User: How can an antibody grip a site on the iron donor protein CyaY where exposed strands mix hydrophobic side chains with polar groups, beside a loop offering mostly backbone?

Target: MASSDYYEQIEETFEAVEVALESLPDDVDIRGAEGVINATFSNGVVFVFSRQPPTEQLWLATPGGGFHYTWHDDTRTWRDTKSGESFHAFLIEELATHTGLTLIWDDR

Starting antibody Fv: VH: QVQLVQSGAEVRKPGASVKVSCKASGDDEEFYTDSWVRQAPGQGLEWMGGILLIIDKENYAQAFQGRVTITANESTSTAYMELSSLRSEDTAIYYCARRNHDDPYKDYWGAGTLVTVSS VL: DIQMTQSPSTLSASIGDRVTITCRASEGTYGLVAWYQQKPGKAPKLLIYKADELASGAPSRFSGSGSGTDFTLTISSLQPDDFATYYCQQRTLSSDTFGGGTKLEIK

The two are predicted to dock like this:
């Protein structure tokens, strides 16, 4: 059973992802269902974002690989469980690498 | 380590269907794509489609859209590919492959299943 | 579907040669290319992932390069074990299209 803090944080993250993707200069097809965001870019590349409540993680699949993130309260960031890289920074890099697009996170 | 064991060779007549299975053993990571790739005699590799298991999402090559169905049973760690309306040109070795998204520097391939379509 | 145009279709070379095989994608995927080796009667074996990263267990004489739509596989010094057919593959998470293959033959 995942904590209410986890559900709040992952929901805020999913909302921020959708806003950031919707602001791209691309007709990205964003589909959300059952804790998943499926983003299909015009060049055919797909990114999949998934909630993982049993481990309180955020998962990302790109054509480059699969990535797992845990929330770190001290930095208020999602951090890759292997590399320690932030989810926000990595998504910027991954999107640029595979689509050539520049992602700008919405500052709430 | 993952091992992929495919079902045995099949012979079919034109117009029939065939269903090939691919059972995985070993690591039970959940972040996989299972793919199906065929190779006709003397020809190259042809990607048919795949399924991203975590979201149960199928994708098919345009050439096979409408004739191929890819499914997976996660409880038995088995993927299936069914090809319908068979023609002699569908005679090929059919491979399953698994890509672990957490370790993309390797993938796993079955030994192949020969499907022969003869009239 | 993205098309992958691989060249040459056949390449003759001698042991010790430097060999280069190319792949062009019909749409830019910005480095989402894998390279496979296949020997007769065997399943393909992954050599290069993400255009330029060596796969687990692949010999270091193999390297990949490229970005955008143009990609290359290089064998720095050809060994007897390298005579095989090579395929590029473009991956998008929804499509894993292969090139037509390059058969590498002994000269």
């Amino acid at each position: 059973m995942a904590s209410s803090d986890y559900y709040e944080q992952i929901e805020e993250t999913f909302e921020a992802v959708e806003v950031a993707l919707e602001s791209l200069p691309d007709d990205v097809d964003i589909r959300g269902a059952e804790g998943v965001i499926n983003a299909t870019f015009s060049n055919g590349v797909v990114f999949v974002f998934s909630r993982q409540p049993p481990t309180e993680q955020l998962w990302l699949a790109t054509p480059g690989g699969g990535f797992h993130y845990t929330w770190h309260d001290d930095t208020r960031t999602w951090r890759d469980t292997k590399s320690g890289e932030s989810f926000h920074a990595f998504l910027i890099e991954e999107l640029a690498t595979h689509t050539g697009l520049t992602l700008i996170w919405d500052d709430r | 380590q993952v091992q992929l064991v495919q079902s045995g060779a099949e012979v079919r007549k034109p117009g029939a269907s065939v269903k090939v299975s691919c059972k995985a053993s070993g690591d039970d990571e959940e972040f996989y794509t299972d793919s199906w790739v065929r190779q006709a005699p003397g020809q190259g590799l042809e990607w048919m489609g795949g399924i991203l298991l975590i979201i149960d999402k199928e994708n098919y090559a345009q050439a096979f859209q409408g004739r191929v169905t890819i499914t997976a049973n996660e409880s038995t760690s088995t993927a299936y590919m069914e090809l319908s309306s068979l023609r002699s040109e569908d005679t090929a070795i059919y491979y399953c492959a698994r890509r672990n998204h957490d370790d993309p520097y390797k993938d796993y391939w079955g030994a192949g299943t020969l499907v022969t379509v003869s009239s | 579907d993205i098309q992958m145009t691989q060249s040459p279709s056949t390449l003759s070379a001698s042991i010790g040669d430097r060999v280069t095989i190319t792949c062009r994608a019909s749409e830019g995927t910005y480095g989402l290319v894998a390279w496979y080796q296949q020997k007769p009667g065997k399943a393909p074996k992954l050599l290069i992932y993400k255009a330029d990263e060596l796969a687990s267990g692949a010999p270091s004489r193999f390297s990949g390069s490229g970005s955008g739509t143009d990609f290359t596989l290089t064998i720095s010094s050809l060994q007897p074990d390298d005579f095989a057919t090579y395929y590029c593959q473009q991956r998008t998470l929804s499509s894993d299209t292969f090139g037509g293959g390059t058969k590498l033959e002994i000269k």

Model: It must combine nonpolar packing with well-placed hydrogen bonds. At the start, VH Phe31 lies against target Trp59 and His68, while VL Thr92 pairs its backbone with target Val46. All structures and binding effects here are computed, not measured. Numbering is sequential along each chain; binder residues carry VH or VL, and the rest are the target's.

User: What does VH P104L do in CDR-H3?

Model: Predicted binding is improved, making this the running best. Proline only grazes target Gly64, whereas leucine rests on Gly65, and VL Lys50 gains contact with Gly64. The longer side chain probably reaches this exposed backbone better.

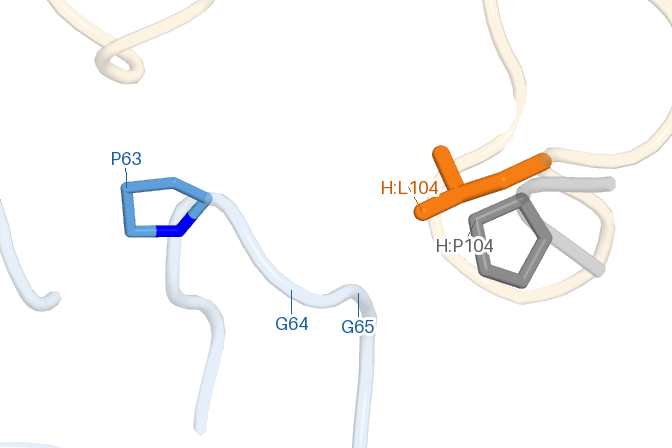
VH P104L near target Pro63, Gly64 and Gly65, with the old side chain gray, the new orange and target residues blue. Here and below, any dashes link polar atoms that lie close in one sampled model; only those that persist from model to model count as bonds in the text.

User: What about adding VH F31Y in CDR-H1 and VL L32V in CDR-L1?

Model: The pair outperforms in silico and is carried forward. Tyrosine keeps target Trp59 and His68 but leaves Leu60, Ala61 and Gly66; valine keeps Pro63 but leaves His98. These losses don't explain the gain, and this design cannot separate the replacements.

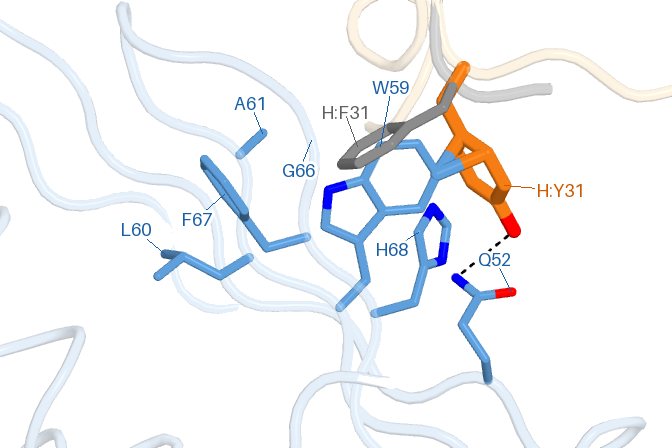
VH F31Y among target Gln52, Trp59 and His68.

User: And VH D102V in CDR-H3?

Model: The modelled interaction gets much weaker, so aspartate stays. It hydrogen-bonds to target His68, which nonpolar valine cannot do; valine merely brushes Gly66, His68 and Lys82.

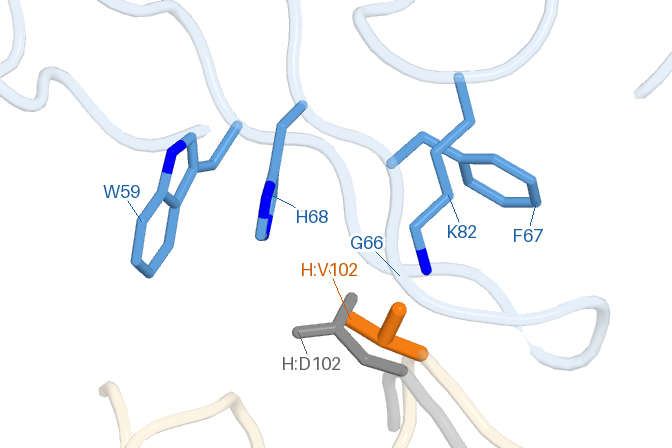
VH D102V near target Gly66, His68 and Lys82.

User: How does VH I55V fare in CDR-H2?

Model: Predicted binding is essentially unchanged, and the running best stands. Valine loses target Asn38 but still covers Val36 and Val48, suggesting that the hydrophobic contacts are what count.

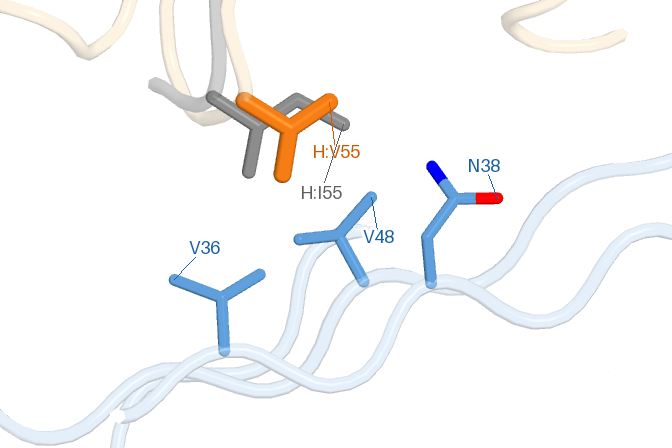
VH I55V beside target Val36, Asn38 and Val48.

User: What happens with VL Y30I/S94R, in CDR-L1 and CDR-L3?

Model: This design underperforms in silico and is dropped. The old residues hydrogen-bond to target His98 and Gly44. In a different pose, isoleucine meets Gly32, Ala33 and Val36, while arginine forms salt bridges with Glu18 and Glu22. These apparently don't make up for the original arrangement.

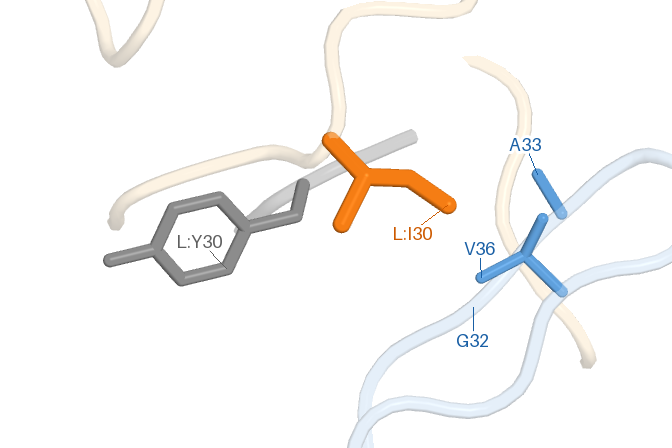
VL Y30I near target Gly32, Ala33 and Val36, with the old binder laid onto the new pose.

User: And VL S94Y by itself?

Model: It is far less likely to bind, by the model, so serine stays. Serine hydrogen-bonds to the backbone of target Gly44, while tyrosine yields no reliable placement of the antibody. The ring may be too bulky, but that is uncertain.

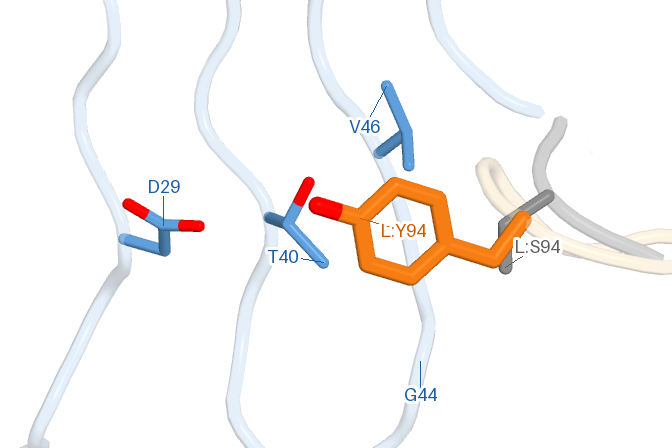
VL S94Y laid onto the earlier design's pose, near target Thr40, Gly44 and Val46.

User: What about VH I54H with VL K50Y, in each chain's second CDR?

Model: Predicted binding is sharply reduced, and neither is kept. Histidine retains isoleucine's contact with target Trp59 and adds a hydrogen bond to Gln52; tyrosine covers Gly64, which lysine now only skims. The contacts don't account for this result.

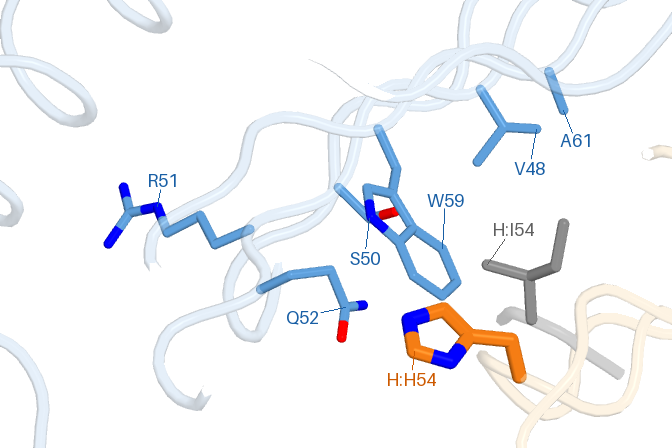
VH I54H beside target Gln52 and Trp59.

User: How about VH H101R in CDR-H3 with VL Y30R?

Model: Together they are expected to reduce affinity and are set aside. VH Arg101 trades a backbone pairing with target Gly66 for a hydrogen bond to His68, while VL Arg30 adds one to Thr97. VH Tyr31 loses its packing against Trp59, and VH Asp102 against His68, which may outweigh the new bonds.

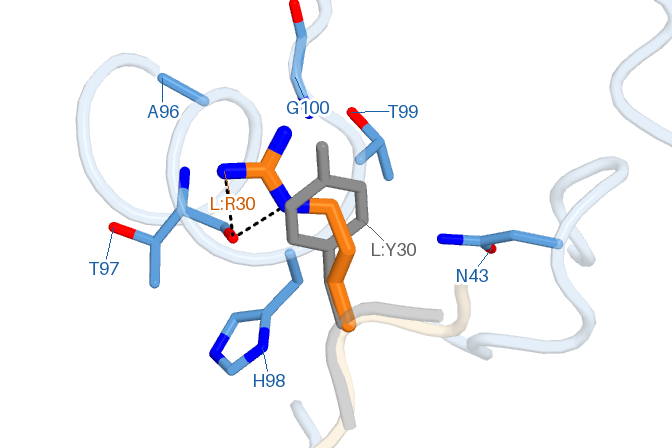
VL Y30R near target Thr97, His98 and Thr99.

User: What does VL T29S/Y30S do in CDR-L1?

Model: The modelled interaction gets stronger, giving a new running best. VL Ser29 brushes target Asn43, where threonine had no steady partner. VL Ser30 gives up Thr99 but keeps the backbone hydrogen bond to His98. Elsewhere, VH Asp102 gains a bond to Trp59 and VL Lys50 settles against Gly64 again, so smaller side chains may let the whole antibody seat better.

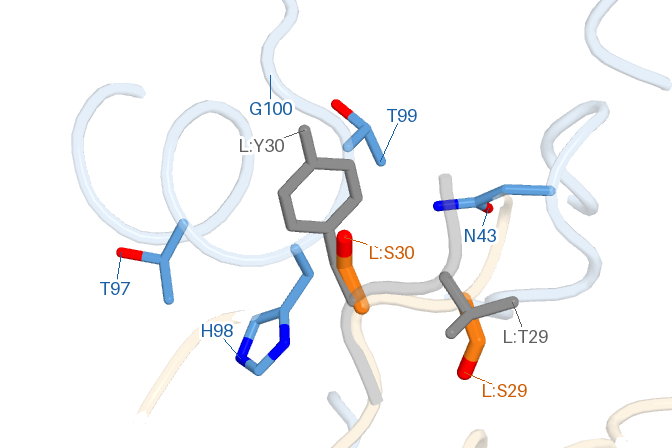
VL T29S/Y30S near target Asn43, His98 and Thr99.

User: And VH I54Q?

Model: Predicted binding is reduced, so isoleucine remains. It lies against target Trp59, which polar glutamine hardly reaches. The VH Asp102 bond to Trp59 also goes, as does a hydrogen bond the running best makes from VH Tyr31 to Gln52. Nonpolar packing may steady this cluster.

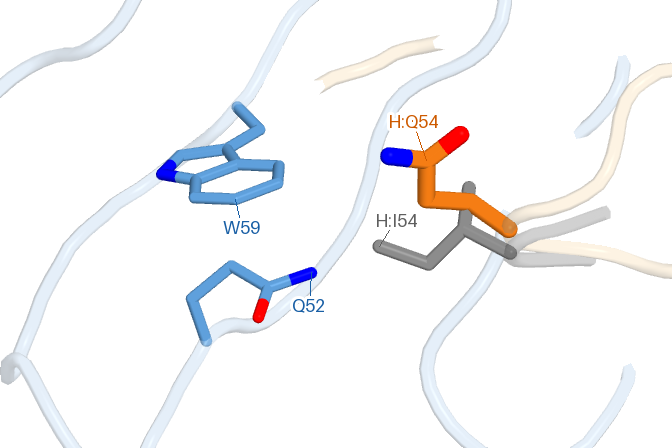
VH I54Q near target Gln52 and Trp59.

User: What about VH L104V with VL T92I in CDR-L3?

Model: This design underperforms greatly in silico and is discarded. Valine only skims target Gly65, where leucine sat snugly. Isoleucine preserves threonine's contacts with Val45 and Val46 and adds Gly44, but the VH hydrogen bonds to Gln52 and Trp59 disappear. Either replacement could be responsible.

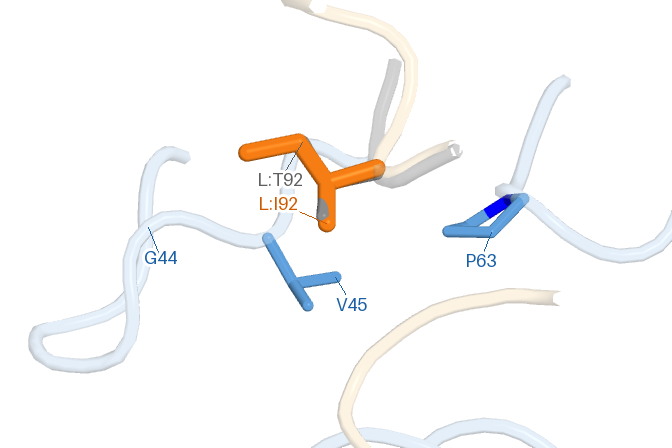
VL T92I beside target Gly44, Val45 and Pro63.

User: How does VL S30W/R91K fare, in CDR-L1 and CDR-L3?

Model: Expected affinity falls steeply, and the running best stands. Tryptophan spreads beyond target His98 onto Asn43, Thr99 and Gly100; lysine, like arginine, scarcely meets Pro63. The pose shifts and the VH bonds to Gln52 and Trp59 vanish, perhaps the price of accommodating extra bulk.

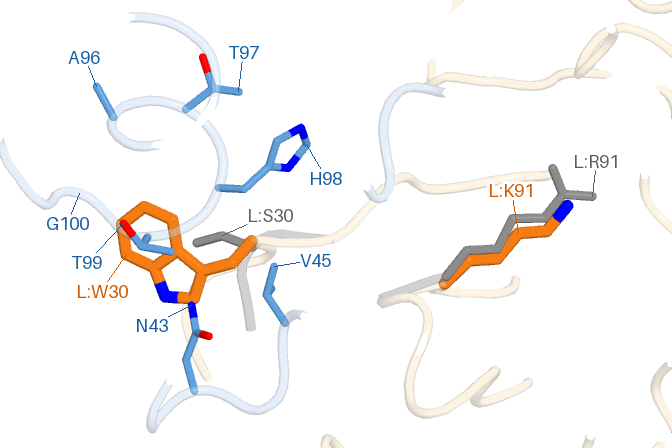
VL S30W/R91K near target Asn43, His98 and Thr99.

User: And VH D102S?

Model: Predicted binding is greatly reduced, so aspartate is retained. Serine loses the hydrogen bonds to target Trp59 and His68, and VH Tyr31 leaves Gln52. Since valine also does poorly, the carboxylate's reach and bonding seem to matter beyond simple polarity.

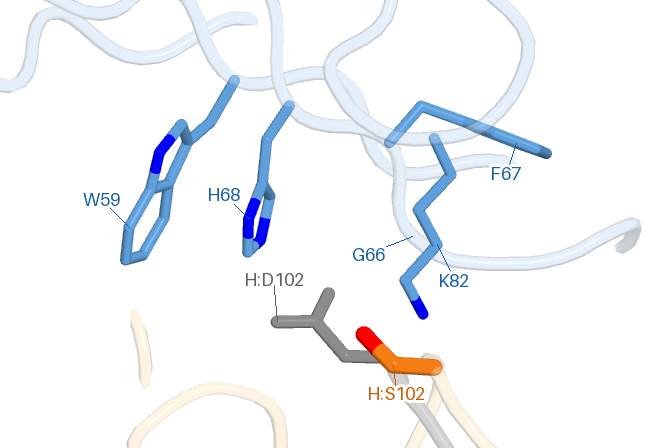
VH D102S near target Trp59, His68 and Lys82.

User: What about VH Y31S with VL G31Y in CDR-L1?

Model: The model makes this design much less likely to bind, and it is dropped. Serine keeps target Trp59 but loses Gln52 and His68. The new tyrosine reaches Thr97, where glycine made only glancing contacts nearby, and VL Ser30 lets go of His98.

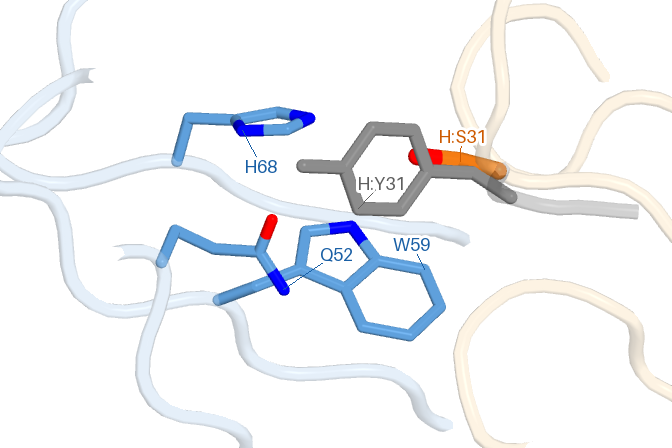
VH Y31S beside target Gln52, Trp59 and His68.

User: What follows from VL G28D/T92A, in CDR-L1 and CDR-L3?

Model: The modelled interaction gets far weaker, so neither stays. Aspartate loses glycine's faint contact with target Asn43. Alanine only grazes Pro63, lacking threonine's packing against Val45 and backbone bond to Val46. Threonine may hold that backbone in place, though its effect isn't isolated.

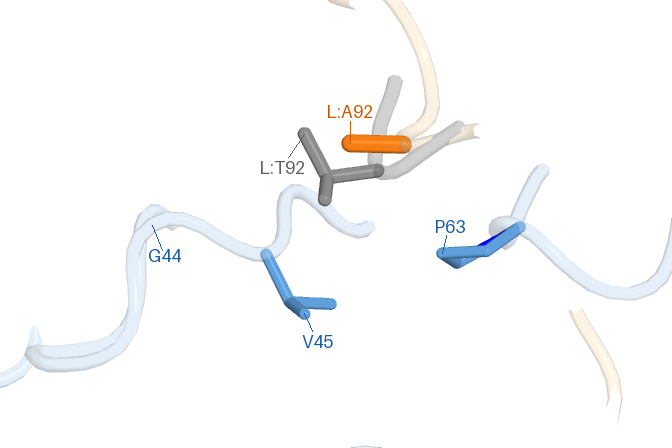
VL T92A near target Gly44, Val45 and Pro63.

User: And VH Y31F, restoring the starting residue?

Model: It is expected to reduce affinity sharply, so tyrosine remains. Phenylalanine regains target Leu60, Ala61 and Gly66 but cannot hydrogen-bond to Gln52. The bonds from VH Asp102 to Trp59 and VL Ser30 to His98 also go, suggesting that the hydroxyl helps position the wider interface.

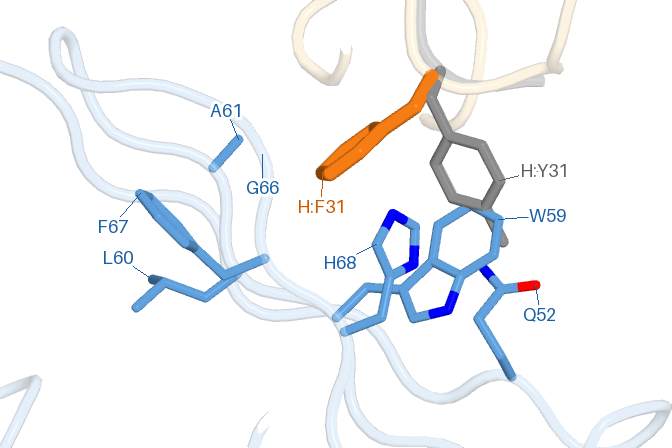
VH Y31F among target Gln52, Trp59, Ala61 and His68.

User: What does VH Y31S do alone?

Model: It underperforms in silico and isn't kept. Serine holds target Trp59 but loses Gln52 and His68. The penalty is milder than alongside VL G31Y, implying that replacement adds harm. It is also milder than phenylalanine's, so a ring alone apparently isn't enough.

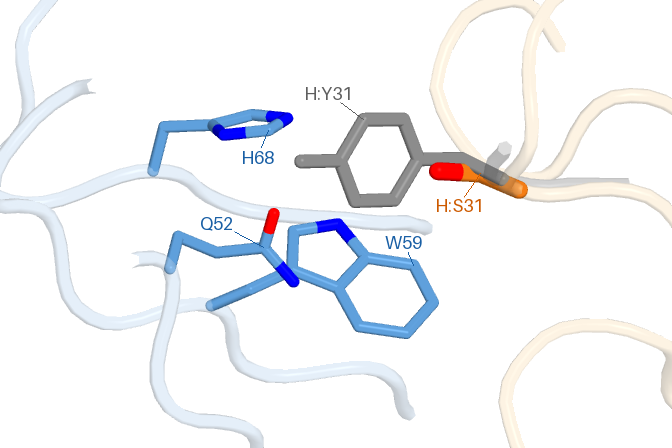
VH Y31S near target Gln52, Trp59 and His68.

User: And VH K57N in CDR-H2?

Model: Predicted binding is about the same, and lysine stays. Both side chains only brush target Asn38, consistent with a peripheral position.

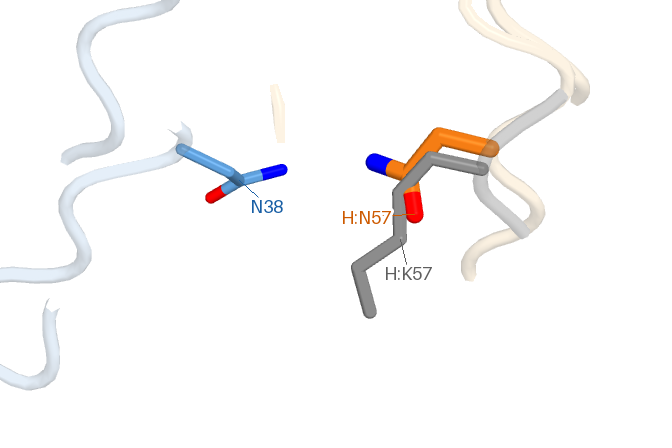
VH K57N beside target Asn38.

User: Which design is best overall?

Model: The one carrying VH F31Y/P104L and VL T29S/Y30S/L32V. It far outperforms the start in silico, and its interface is confidently predicted.

Final design: VH: QVQLVQSGAEVRKPGASVKVSCKASGDDEEYYTDSWVRQAPGQGLEWMGGILLIIDKENYAQAFQGRVTITANESTSTAYMELSSLRSEDTAIYYCARRNHDDLYKDYWGAGTLVTVSS VL: DIQMTQSPSTLSASIGDRVTITCRASEGSSGVVAWYQQKPGKAPKLLIYKADELASGAPSRFSGSGSGTDFTLTISSLQPDDFATYYCQQRTLSSDTFGGGTKLEIK

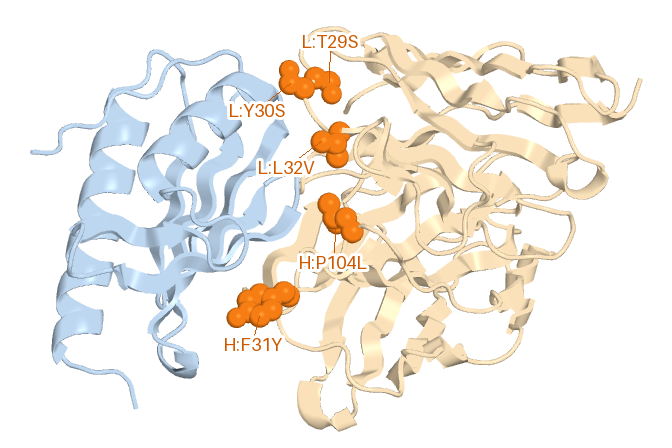
The final complex, target pale blue and binder pale orange, with side chains that differ from the start as orange spheres.

User: So what does this target want from a binder?

Model: The predictions favor a cluster around target Gln52, Trp59 and His68: VH Tyr31 supplies a ring with a hydroxyl, VH Asp102 a carboxylate, and VH Ile54 nonpolar packing. Aliphatic side chains suit the neighbouring surface, with VH Leu104 on Gly65, isoleucine or valine at VH 55 on Val36 and Val48, VL Val32 on Pro63, and VL Leu93 on Val46, Ala61 and Thr62.

They also favor keeping the hydrogen bonds that involve backbone: VH His101 to target Gly66, VL Thr92 to Val46, and the small VL Ser30 and VL Ser94 to His98 and Gly44 respectively.

By the model, avoid removing the VH Tyr31 hydroxyl or VH Asp102 carboxylate, making VH 54 polar, or adding bulk at VL 30, 31 and 94, though some of that evidence comes from paired replacements. Extra local contacts tend not to help when the Trp59 cluster loosens.